# Side-chain preferences of a nanobody designed against a glutathione-specific gamma-glutamylcyclotransferase

The target is a glutathione-specific gamma-glutamylcyclotransferase from Alphaproteobacteria, with the sequence: MSKFAVNPPPTEAVDLSDEARRVHLTGFLTKAPDPKDIWVFAAGSLIWRSDFEPAEARNGTLHGYARHFSFWTIRARGRPDNPGLGLALEPDSTTCQGKVFRLHPDSRDSDLKALWLREMFSGVYFPTWCPVVTDAGMVPAICFVGNRDHQNYAGRLPDDEAAAIIARAEGDWGRCREYLDLLVDALDREGLEDAAMVRLRDLVDQHEAQHEAQHEAGK

The starting binder is a nanobody (VHH) of 125 residues: DVQLVESGGGLVQPGGSLRLSCAASGRTFIIILMGWFRQAPGKAREFVVAIFKGGKTEDAVSLEGRFTISRDNAKNTVYLQINSLRPEDTAVYYCASGDDGFFDKFLKGGEADYWGQGTLVTVSS

Computed backbone of the complex, before any changes:
Amino acid sequence: MSKFAVNPPPTEAVDLSDEARRVHLTGFLTKAPDPKDIWVFAAGSLIWRSDFEPAEARNGTLHGYARHFSFWTIRARGRPDNPGLGLALEPDSTTCQGKVFRLHPDSRDSDLKALWLREMFSGVYFPTWCPVVTDAGMVPAICFVGNRDHQNYAGRLPDDEAAAIIARAEGDWGRCREYLDLLVDALDREGLEDAAMVRLRDLVDQHEAQHEAQHEAGK
Amino acid sequence: DVQLVESGGGLVQPGGSLRLSCAASGRTFIIILMGWFRQAPGKAREFVVAIFKGGKTEDAVSLEGRFTISRDNAKNTVYLQINSLRPEDTAVYYCASGDDGFFDKFLKGGEADYWGQGTLVTVSS
Repeated sequence: MSKFAVNPPPTEAVDLSDEARRVHLTGFLTKAPDPKDIWVFAAGSLIWRSDFEPAEARNGTLHGYARHFSFWTIRARGRPDNPGLGLALEPDSTTCQGKVFRLHPDSRDSDLKALWLREMFSGVYFPTWCPVVTDAGMVPAICFVGNRDHQNYAGRLPDDEAAAIIARAEGDWGRCREYLDLLVDALDREGLEDAAMVRLRDLVDQHEAQHEAQHEAGK
Repeated sequence: DVQLVESGGGLVQPGGSLRLSCAASGRTFIIILMGWFRQAPGKAREFVVAIFKGGKTEDAVSLEGRFTISRDNAKNTVYLQINSLRPEDTAVYYCASGDDGFFDKFLKGGEADYWGQGTLVTVSS
């Protein structure tokens, strides 16, 4: 285990109940800045796969947050004996470019329920209302940020250590690095910049090249 | 986008076996979950079995383990082995796929991002 980790990798997955998610969603929406227009900020897989057809999509910039692979994952992109790292937004002194989607009024309730099931599955994130700057003005959007109090919070590991974990981990959804690959490719396709994620992928490539060279050489 | 093409359907005898194939093409790198649904005449489409990219499988409890799914990630193809076929297995079998994040919609809700055109399996009575 990393000596820089805030918590050790978990030994089992712990999920929120359907009732807990429902109650949480209901309470969260009472604080919506504009209950008629609900926007969602996409920092991760929502960029290349949303579970809804939005009424509108824009590129946007979230201030004060950055992408980090800072949460242990042991089911989708890792195992208890070979844990992976998952993506989260965390407070940072920089900006994060992503997509922002306005939920269609006709399907908003079902879209929000699906979004909570997706993003609030285990409680590693909490939603918050954040201003997102777009070319057409600022919109207040739902942003799912990392819950640093969660037992799965690994912390901000040194980049080389995070890259080594991402390079080797695999779970039910495939290799851990595939999520990072999908993210970097999606950002590039959308014209969104994240130099830190590109650097992390480069480090992952280096670790895989080293591993393959050692395997080819034997002992 | 992703395209799914099923093959291997046909007429079989009760107690026999059949192997269906589903080849994915296009943006296949986004596919996490692939699986099979079936629709018998006059009935709703129902979940049969699915397999994650990492090899984990999920099957409908009512099928008694007679349906086995496997996956060849290099070929972007999944296979459905159907054993001990019964007349009630007669249906159109649909390949379906889902990407990141939402396996409950697929497994419990019967929703998928992409669907094949279906292949007919007929078990003679």

Numbering runs sequentially along each chain and follows no antibody scheme. All structures, and the effect of every edit, are inferred by computation rather than measured.

The site on the target combines loops and helices. The loop residues include R49, D51, F121 and the stretch from E170 to G174, while the helices contribute W48, R118, E178, L182 and R189. In the starting model, the binder's I32, F52, D100 and F103 gather around the target's W173. From CDR2, the binder's K53 and K56 form salt bridges with the target's E178 and D172, respectively, and its G54 makes a backbone-to-backbone hydrogen bond with D172. From CDR3, D99 and D113 pair with the target's R49.

Each variant is made from, and compared with, the working design, meaning the best design up to that point. Edits always refer to binder residues.

## The W173 loop and its CDR3 neighbours

Binding to the target after F52Y is tentatively predicted to improve. In CDR2, the original phenylalanine lies against the target's D172 and W173, and the tyrosine keeps the same partners. The edit preserves an aromatic ring beside the tryptophan and adds a hydroxyl, which may suit a surface that also carries an aspartate. No new hydrogen bond appears, however, so the contacts alone do not account for the gain. Y52 is carried forward.

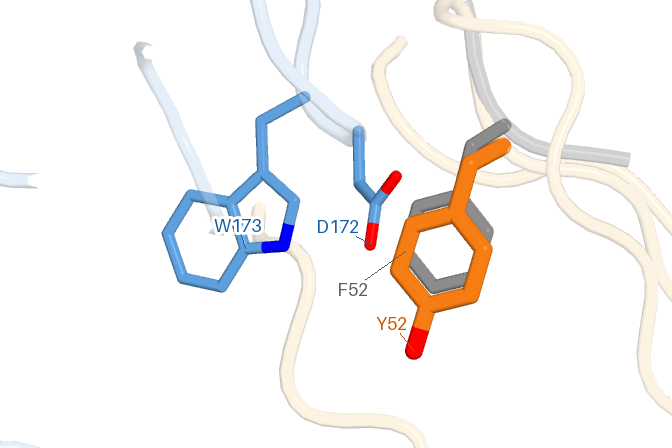
F52Y beside the target's D172 and W173, with the old side chain in gray, the new one in orange and target residues in blue, as in the other close-ups. Throughout, dashed lines are the polar contacts of just the one model drawn; the text goes by what most predictions agree on, which may be fewer bonds.

F102M is predicted to be strongly affinity-reducing. In the working design, this CDR3 phenylalanine rests against the target's R118, F121 and W173, where a flat ring can meet both aromatic side chains and an arginine. With methionine, the binder can no longer be placed reliably on the target, so no new contacts can be described. Methionine is hydrophobic but flexible and lacks an aromatic face, which suggests that hydrophobicity alone is insufficient here. F102 stays.

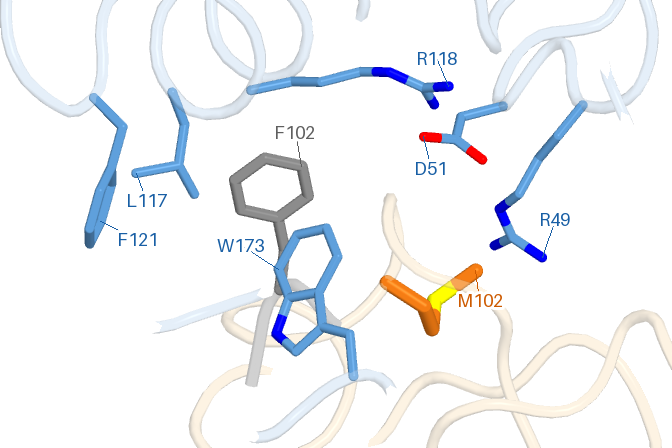
F102M, with the variant laid onto the earlier design's pose, among the target's R49, D51, L117, R118, F121 and W173.

Following D99Y, the target is expected to be bound about as well as by the working design. The CDR3 aspartate touches the target's R49 and forms a salt bridge with it. The tyrosine gives up that charge pair, but makes a backbone hydrogen bond to R49 and spreads over the target's R49, S50 and D51. Elsewhere, the binder's F29 reaches the target's W48 and its I30 reaches R49. The new contacts may simply offset the lost salt bridge, and the edit is not adopted.

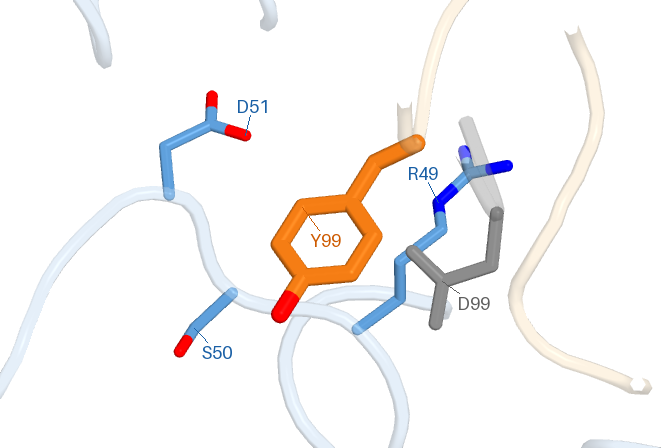
D99Y alongside the target's R49, S50 and D51.

## CDR1 and the surface from W173 to L182

The I30L variant's affinity for the target is estimated to be higher than that of the working design. Position 30 sits in CDR1 at the margin of the interface, where isoleucine only grazes the target's L182 and leucine only grazes its W48. Moving the side-chain branch away from the backbone could let the loop settle more comfortably, but such faint contacts offer no firm explanation. L30 joins Y52 in the working design.

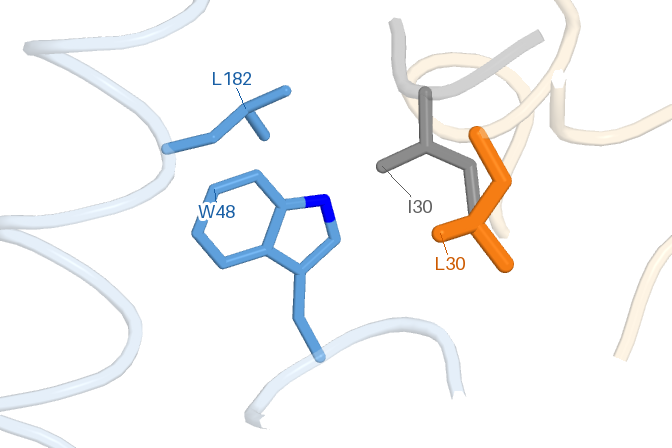
I30L with the target's W48 and L182.

After I32A, predicted binding falls sharply. The isoleucine, also in CDR1, presses against the target's W173, and the alanine variant has no dependable modelled position on the target. Shortening the side chain to a methyl group probably removes nonpolar surface needed to cover the tryptophan. The working design keeps I32.

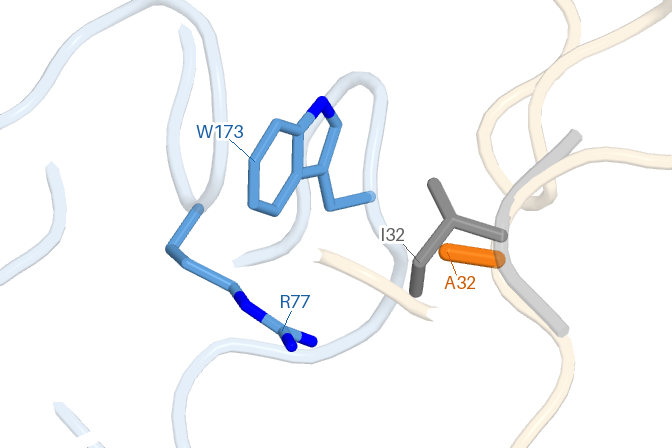
I32A near the target's R77 and W173.

The prediction for I32L is affinity-reducing. Like isoleucine, leucine contacts the target's W173, but its neighbours rearrange: the binder's K53 comes to touch the tryptophan while its D100 loses contact with it. Because the two side chains are isomers, the difference points to shape. Leucine seems to supply the bulk that alanine lacks without reproducing the fit of the beta-branched isoleucine, and it is not retained.

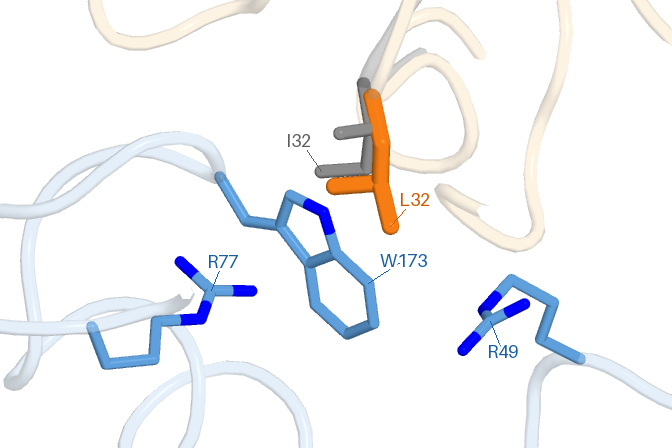
I32L with the target's R49, R77 and W173.

Following L30P, the target is expected to be bound less well than by the working design. Where leucine only brushes the target's W48, proline sits against its E178 and L182. At the same time, the binder's F29 shifts from the target's L182 to R49, and its D100 comes away from W173. Proline restricts the backbone and may reshape CDR1, so that closer contact at one position costs fit elsewhere. L30 remains.

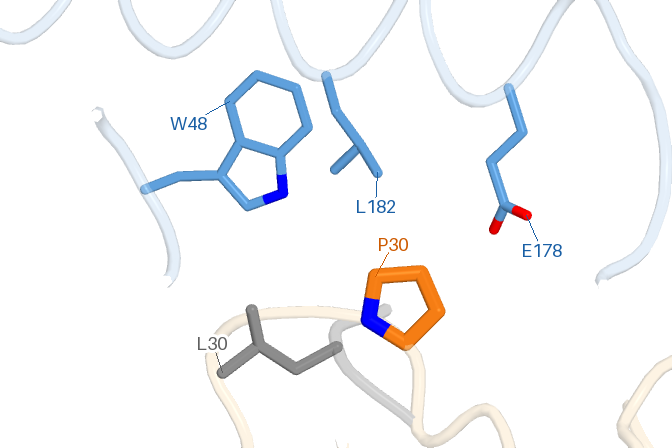
L30P shown with the target's W48, E178 and L182.

The K53E variant's affinity is estimated to be far below that of the working design. The CDR2 lysine forms a salt bridge with E178 on a target helix, whereas the glutamate variant yields no trustworthy arrangement of the complex. Charge reversal is the likely cause, since it removes an attraction and would bring a carboxylate toward a surface that already carries E178 and D172. K53 is kept.

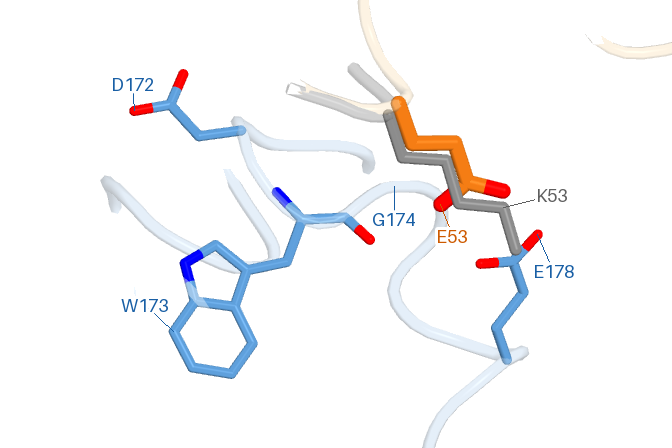
K53E, with the variant laid onto the earlier design's pose, beside the target's D172, W173, G174 and E178.

Binding after F29D is provisionally predicted to strengthen. The CDR1 phenylalanine lies against the target's L182, which the smaller aspartate scarcely reaches, and the binder's K53 gains a contact with the target's G174. Trading away a hydrophobic contact would usually be costly. One reading is that removing the bulky ring lets CDR2 sit closer to the W173 loop; no salt bridge to the aspartate is seen that would credit its charge. The working design now carries F29D+I30L+F52Y.

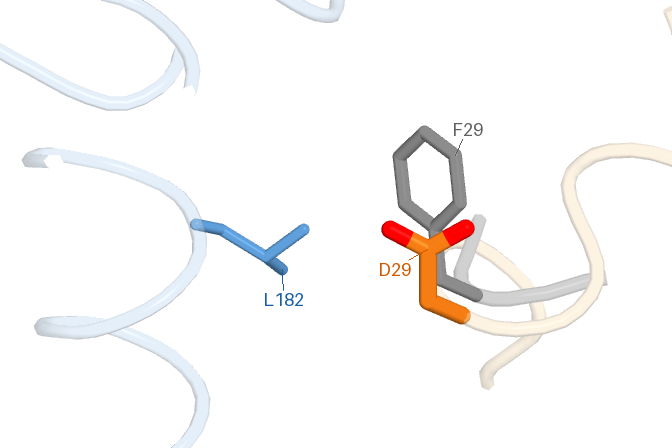
F29D next to the target's L182.

I32W is classed by the prediction as strongly affinity-reducing. It replaces the isoleucine that meets the target's W173 with a much larger ring system, and the resulting binder cannot be positioned with any certainty. The indole is probably too big for the space. Together with the alanine and leucine variants, this suggests that position 32 calls for a particular size and shape, so I32 again stays.

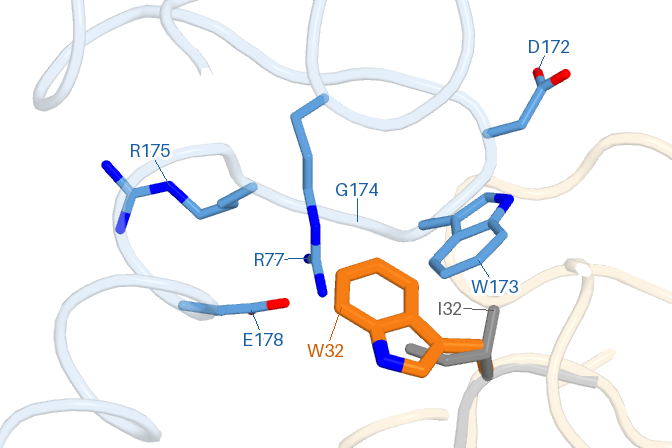
I32W, with the variant laid onto the earlier design's pose, near the target's R77, D172, W173, G174, R175 and E178.

## CDR3 between R49 and F121

Following F102M, this time in the design that includes D29 and L30, the target is expected to be bound more weakly than by the working design. A complex can now be modelled, and in it the methionine abandons the phenylalanine's partners on the target, R118, F121 and W173, and only skims R49. The binder's D100 moves away from the target's D51 and forms a salt bridge with R118, while its F103 takes up contact with W173. These adjustments apparently do not make up for the missing ring. The predicted penalty is milder than before but runs in the same direction, and the edit is set aside.

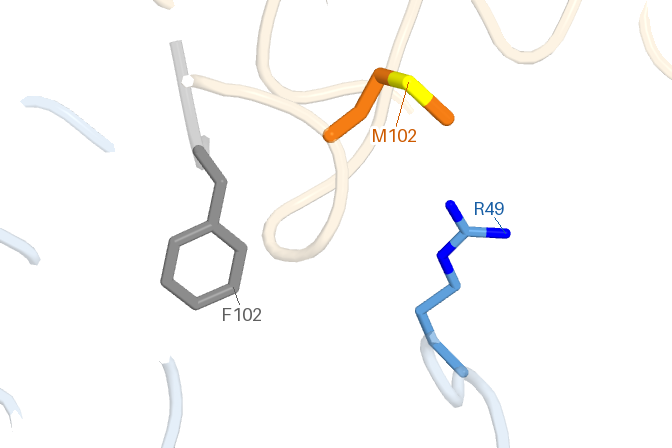
F102M and the target's R49, with the old binder laid onto the new pose.

The F102E variant's estimated affinity is lower than that of the working design. A glutamate could in principle pair with the target's R118, but no such salt bridge forms. It loses the phenylalanine's contacts with R118 and F121 and keeps only a glancing one with W173. As neither a flexible nonpolar side chain nor an acidic one matches F102, the aromatic ring is probably what this patch favors, and it is retained.

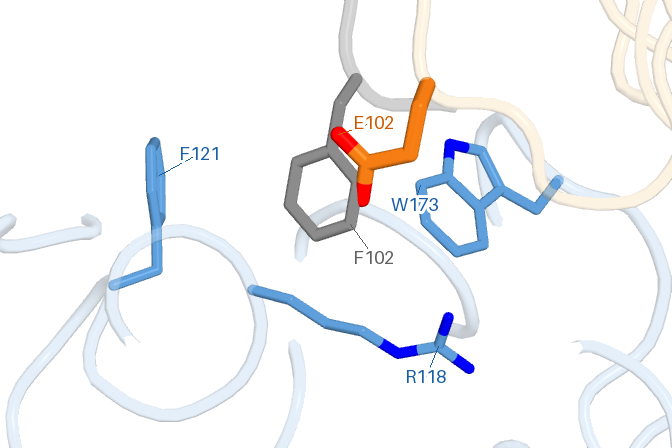
F102E with the target's R118, F121 and W173.

Binding after D100Y is tentatively predicted to weaken. The CDR3 aspartate forms a salt bridge with the target's R49 and touches W173, although it also lies near the similarly charged D51. Tyrosine removes that potential repulsion and contacts the target's S45, R49, W173 and Y179, but it cannot keep the salt bridge. The binder's K105 also loses its salt bridge with D51, and its F103 replaces F102 against W173. The larger side chain appears to disturb the arrangement of CDR3 by more than its added contacts repay, so D100 stays.

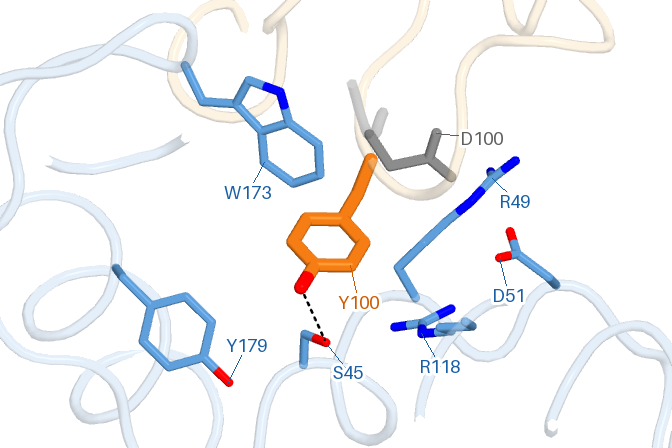
D100Y among the target's S45, R49, D51, R118, W173 and Y179.

## CDR2 and the periphery of the interface

K53R is predicted to be roughly affinity-neutral. Lysine touches the target's G174 and pairs with its E178; arginine preserves both interactions and also lies against W173 and the E178 residue itself. The extra contact brings no clear benefit. Set beside the glutamate variant, this suggests that a positive charge within reach of E178 matters more than which basic residue supplies it. The working design keeps lysine.

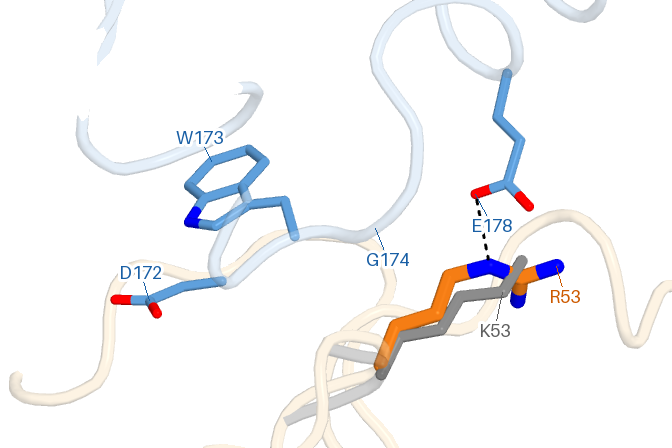
K53R beside the target's D172, W173, G174 and E178.

Following R27A, the target is expected to be bound far less well than by the working design. The CDR1 arginine lies near the target's R189, an apparently unfavorable pairing of positive charges, and the alanine makes no consistent contact with the target. Removing a repulsion would ordinarily help, so the contacts do not explain this result. An effect on the conformation of CDR1 is possible but unproven, and R27 is retained.

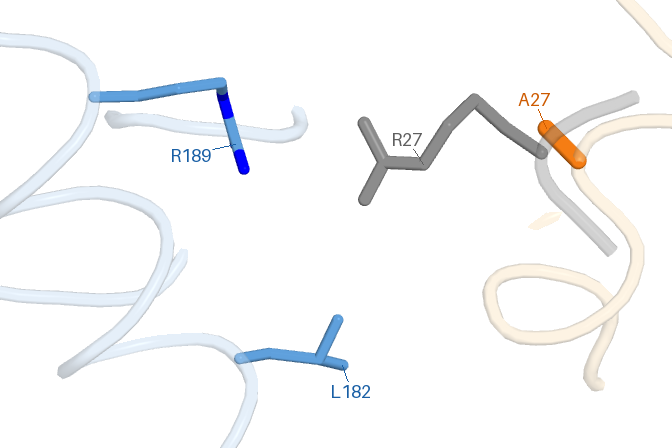
R27A with the target's L182 and R189.

The A112P variant's affinity is estimated to be much lower than that of the working design. Neither alanine nor proline at this CDR3 position is in sustained contact with the target, yet the binder's F102 loses its contact with the target's R118. The effect is therefore likely to be indirect, with proline constraining the backbone and changing how the loop presents F102. A112 remains.

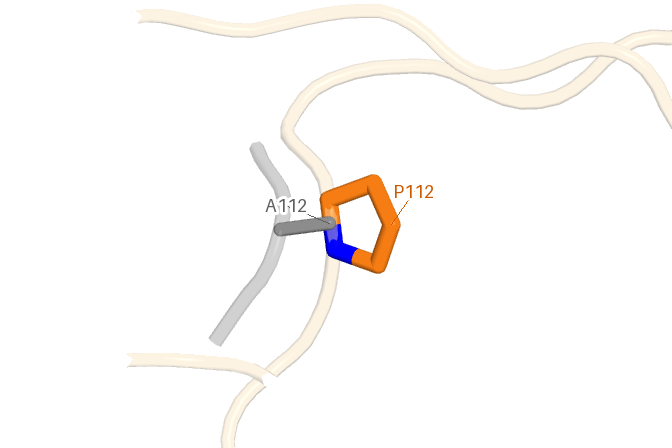
A112P, with no target residue close enough to be drawn.

After Y52R, predicted binding is greatly reduced. Tyrosine lies against the target's D172 and W173, while arginine exchanges that packing for a salt bridge with D172. The binder's F102 also separates from the target's R118 and F121, and its D29 moves onto L182, which suggests a shift of the whole binder. Both phenylalanine and tyrosine maintain contact with W173, so an aromatic ring here probably seats the nanobody in a way that the charge pair cannot. Y52 is kept.

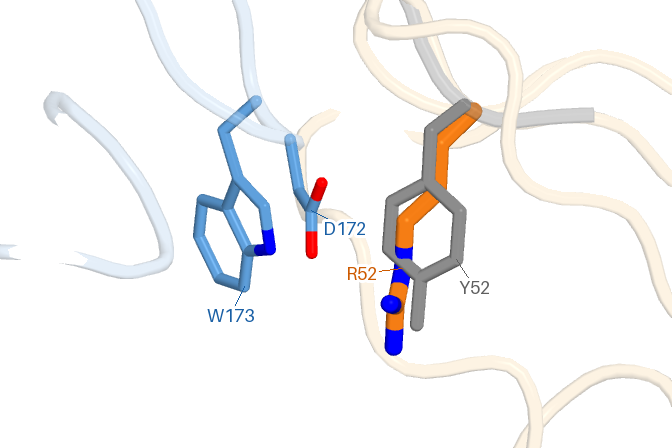
Y52R beside the target's D172 and W173.

## The resulting complex

The best design overall is F29D+I30L+F52Y. Its predicted binding is far better than that of the starting nanobody, and its interface is modelled with confidence.

Its sequence is: DVQLVESGGGLVQPGGSLRLSCAASGRTDLIILMGWFRQAPGKAREFVVAIYKGGKTEDAVSLEGRFTISRDNAKNTVYLQINSLRPEDTAVYYCASGDDGFFDKFLKGGEADYWGQGTLVTVSS

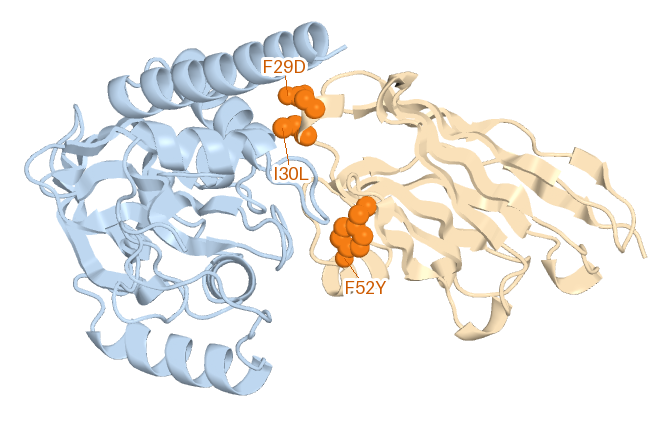
The whole final complex, with the target in pale blue, the binder in pale orange and the side chains that differ from the start as orange spheres.

## What this target wants from a binder

The predictions favor a binder that closely surrounds the target's W173. That means isoleucine at binder position 32, an aromatic ring at 52, with tyrosine preferred to phenylalanine, and phenylalanine at 102, where it also meets the target's R118 and F121.

Around this core, they favor complementary charges: lysine or arginine at binder position 53 for the target's E178, and aspartate at 100 for its R49. The binder's G54 and K56 engage the target's D172, and its K105 pairs with D51, although these positions are not tested by any edit. Position 99 accepts either aspartate or tyrosine. At the CDR1 margin, aspartate at 29, leucine at 30 and arginine at 27 are preferred, for reasons the contacts leave largely open.

The predictions disfavor changing the size or branching of I32, replacing the rings at 52 and 102 with flexible or charged side chains, placing an acid opposite the target's E178, putting tyrosine at 100, and introducing proline at 30 or 112. Additional contact at one position is no guarantee of better predicted binding, particularly when it unsettles the residues around the target's W173.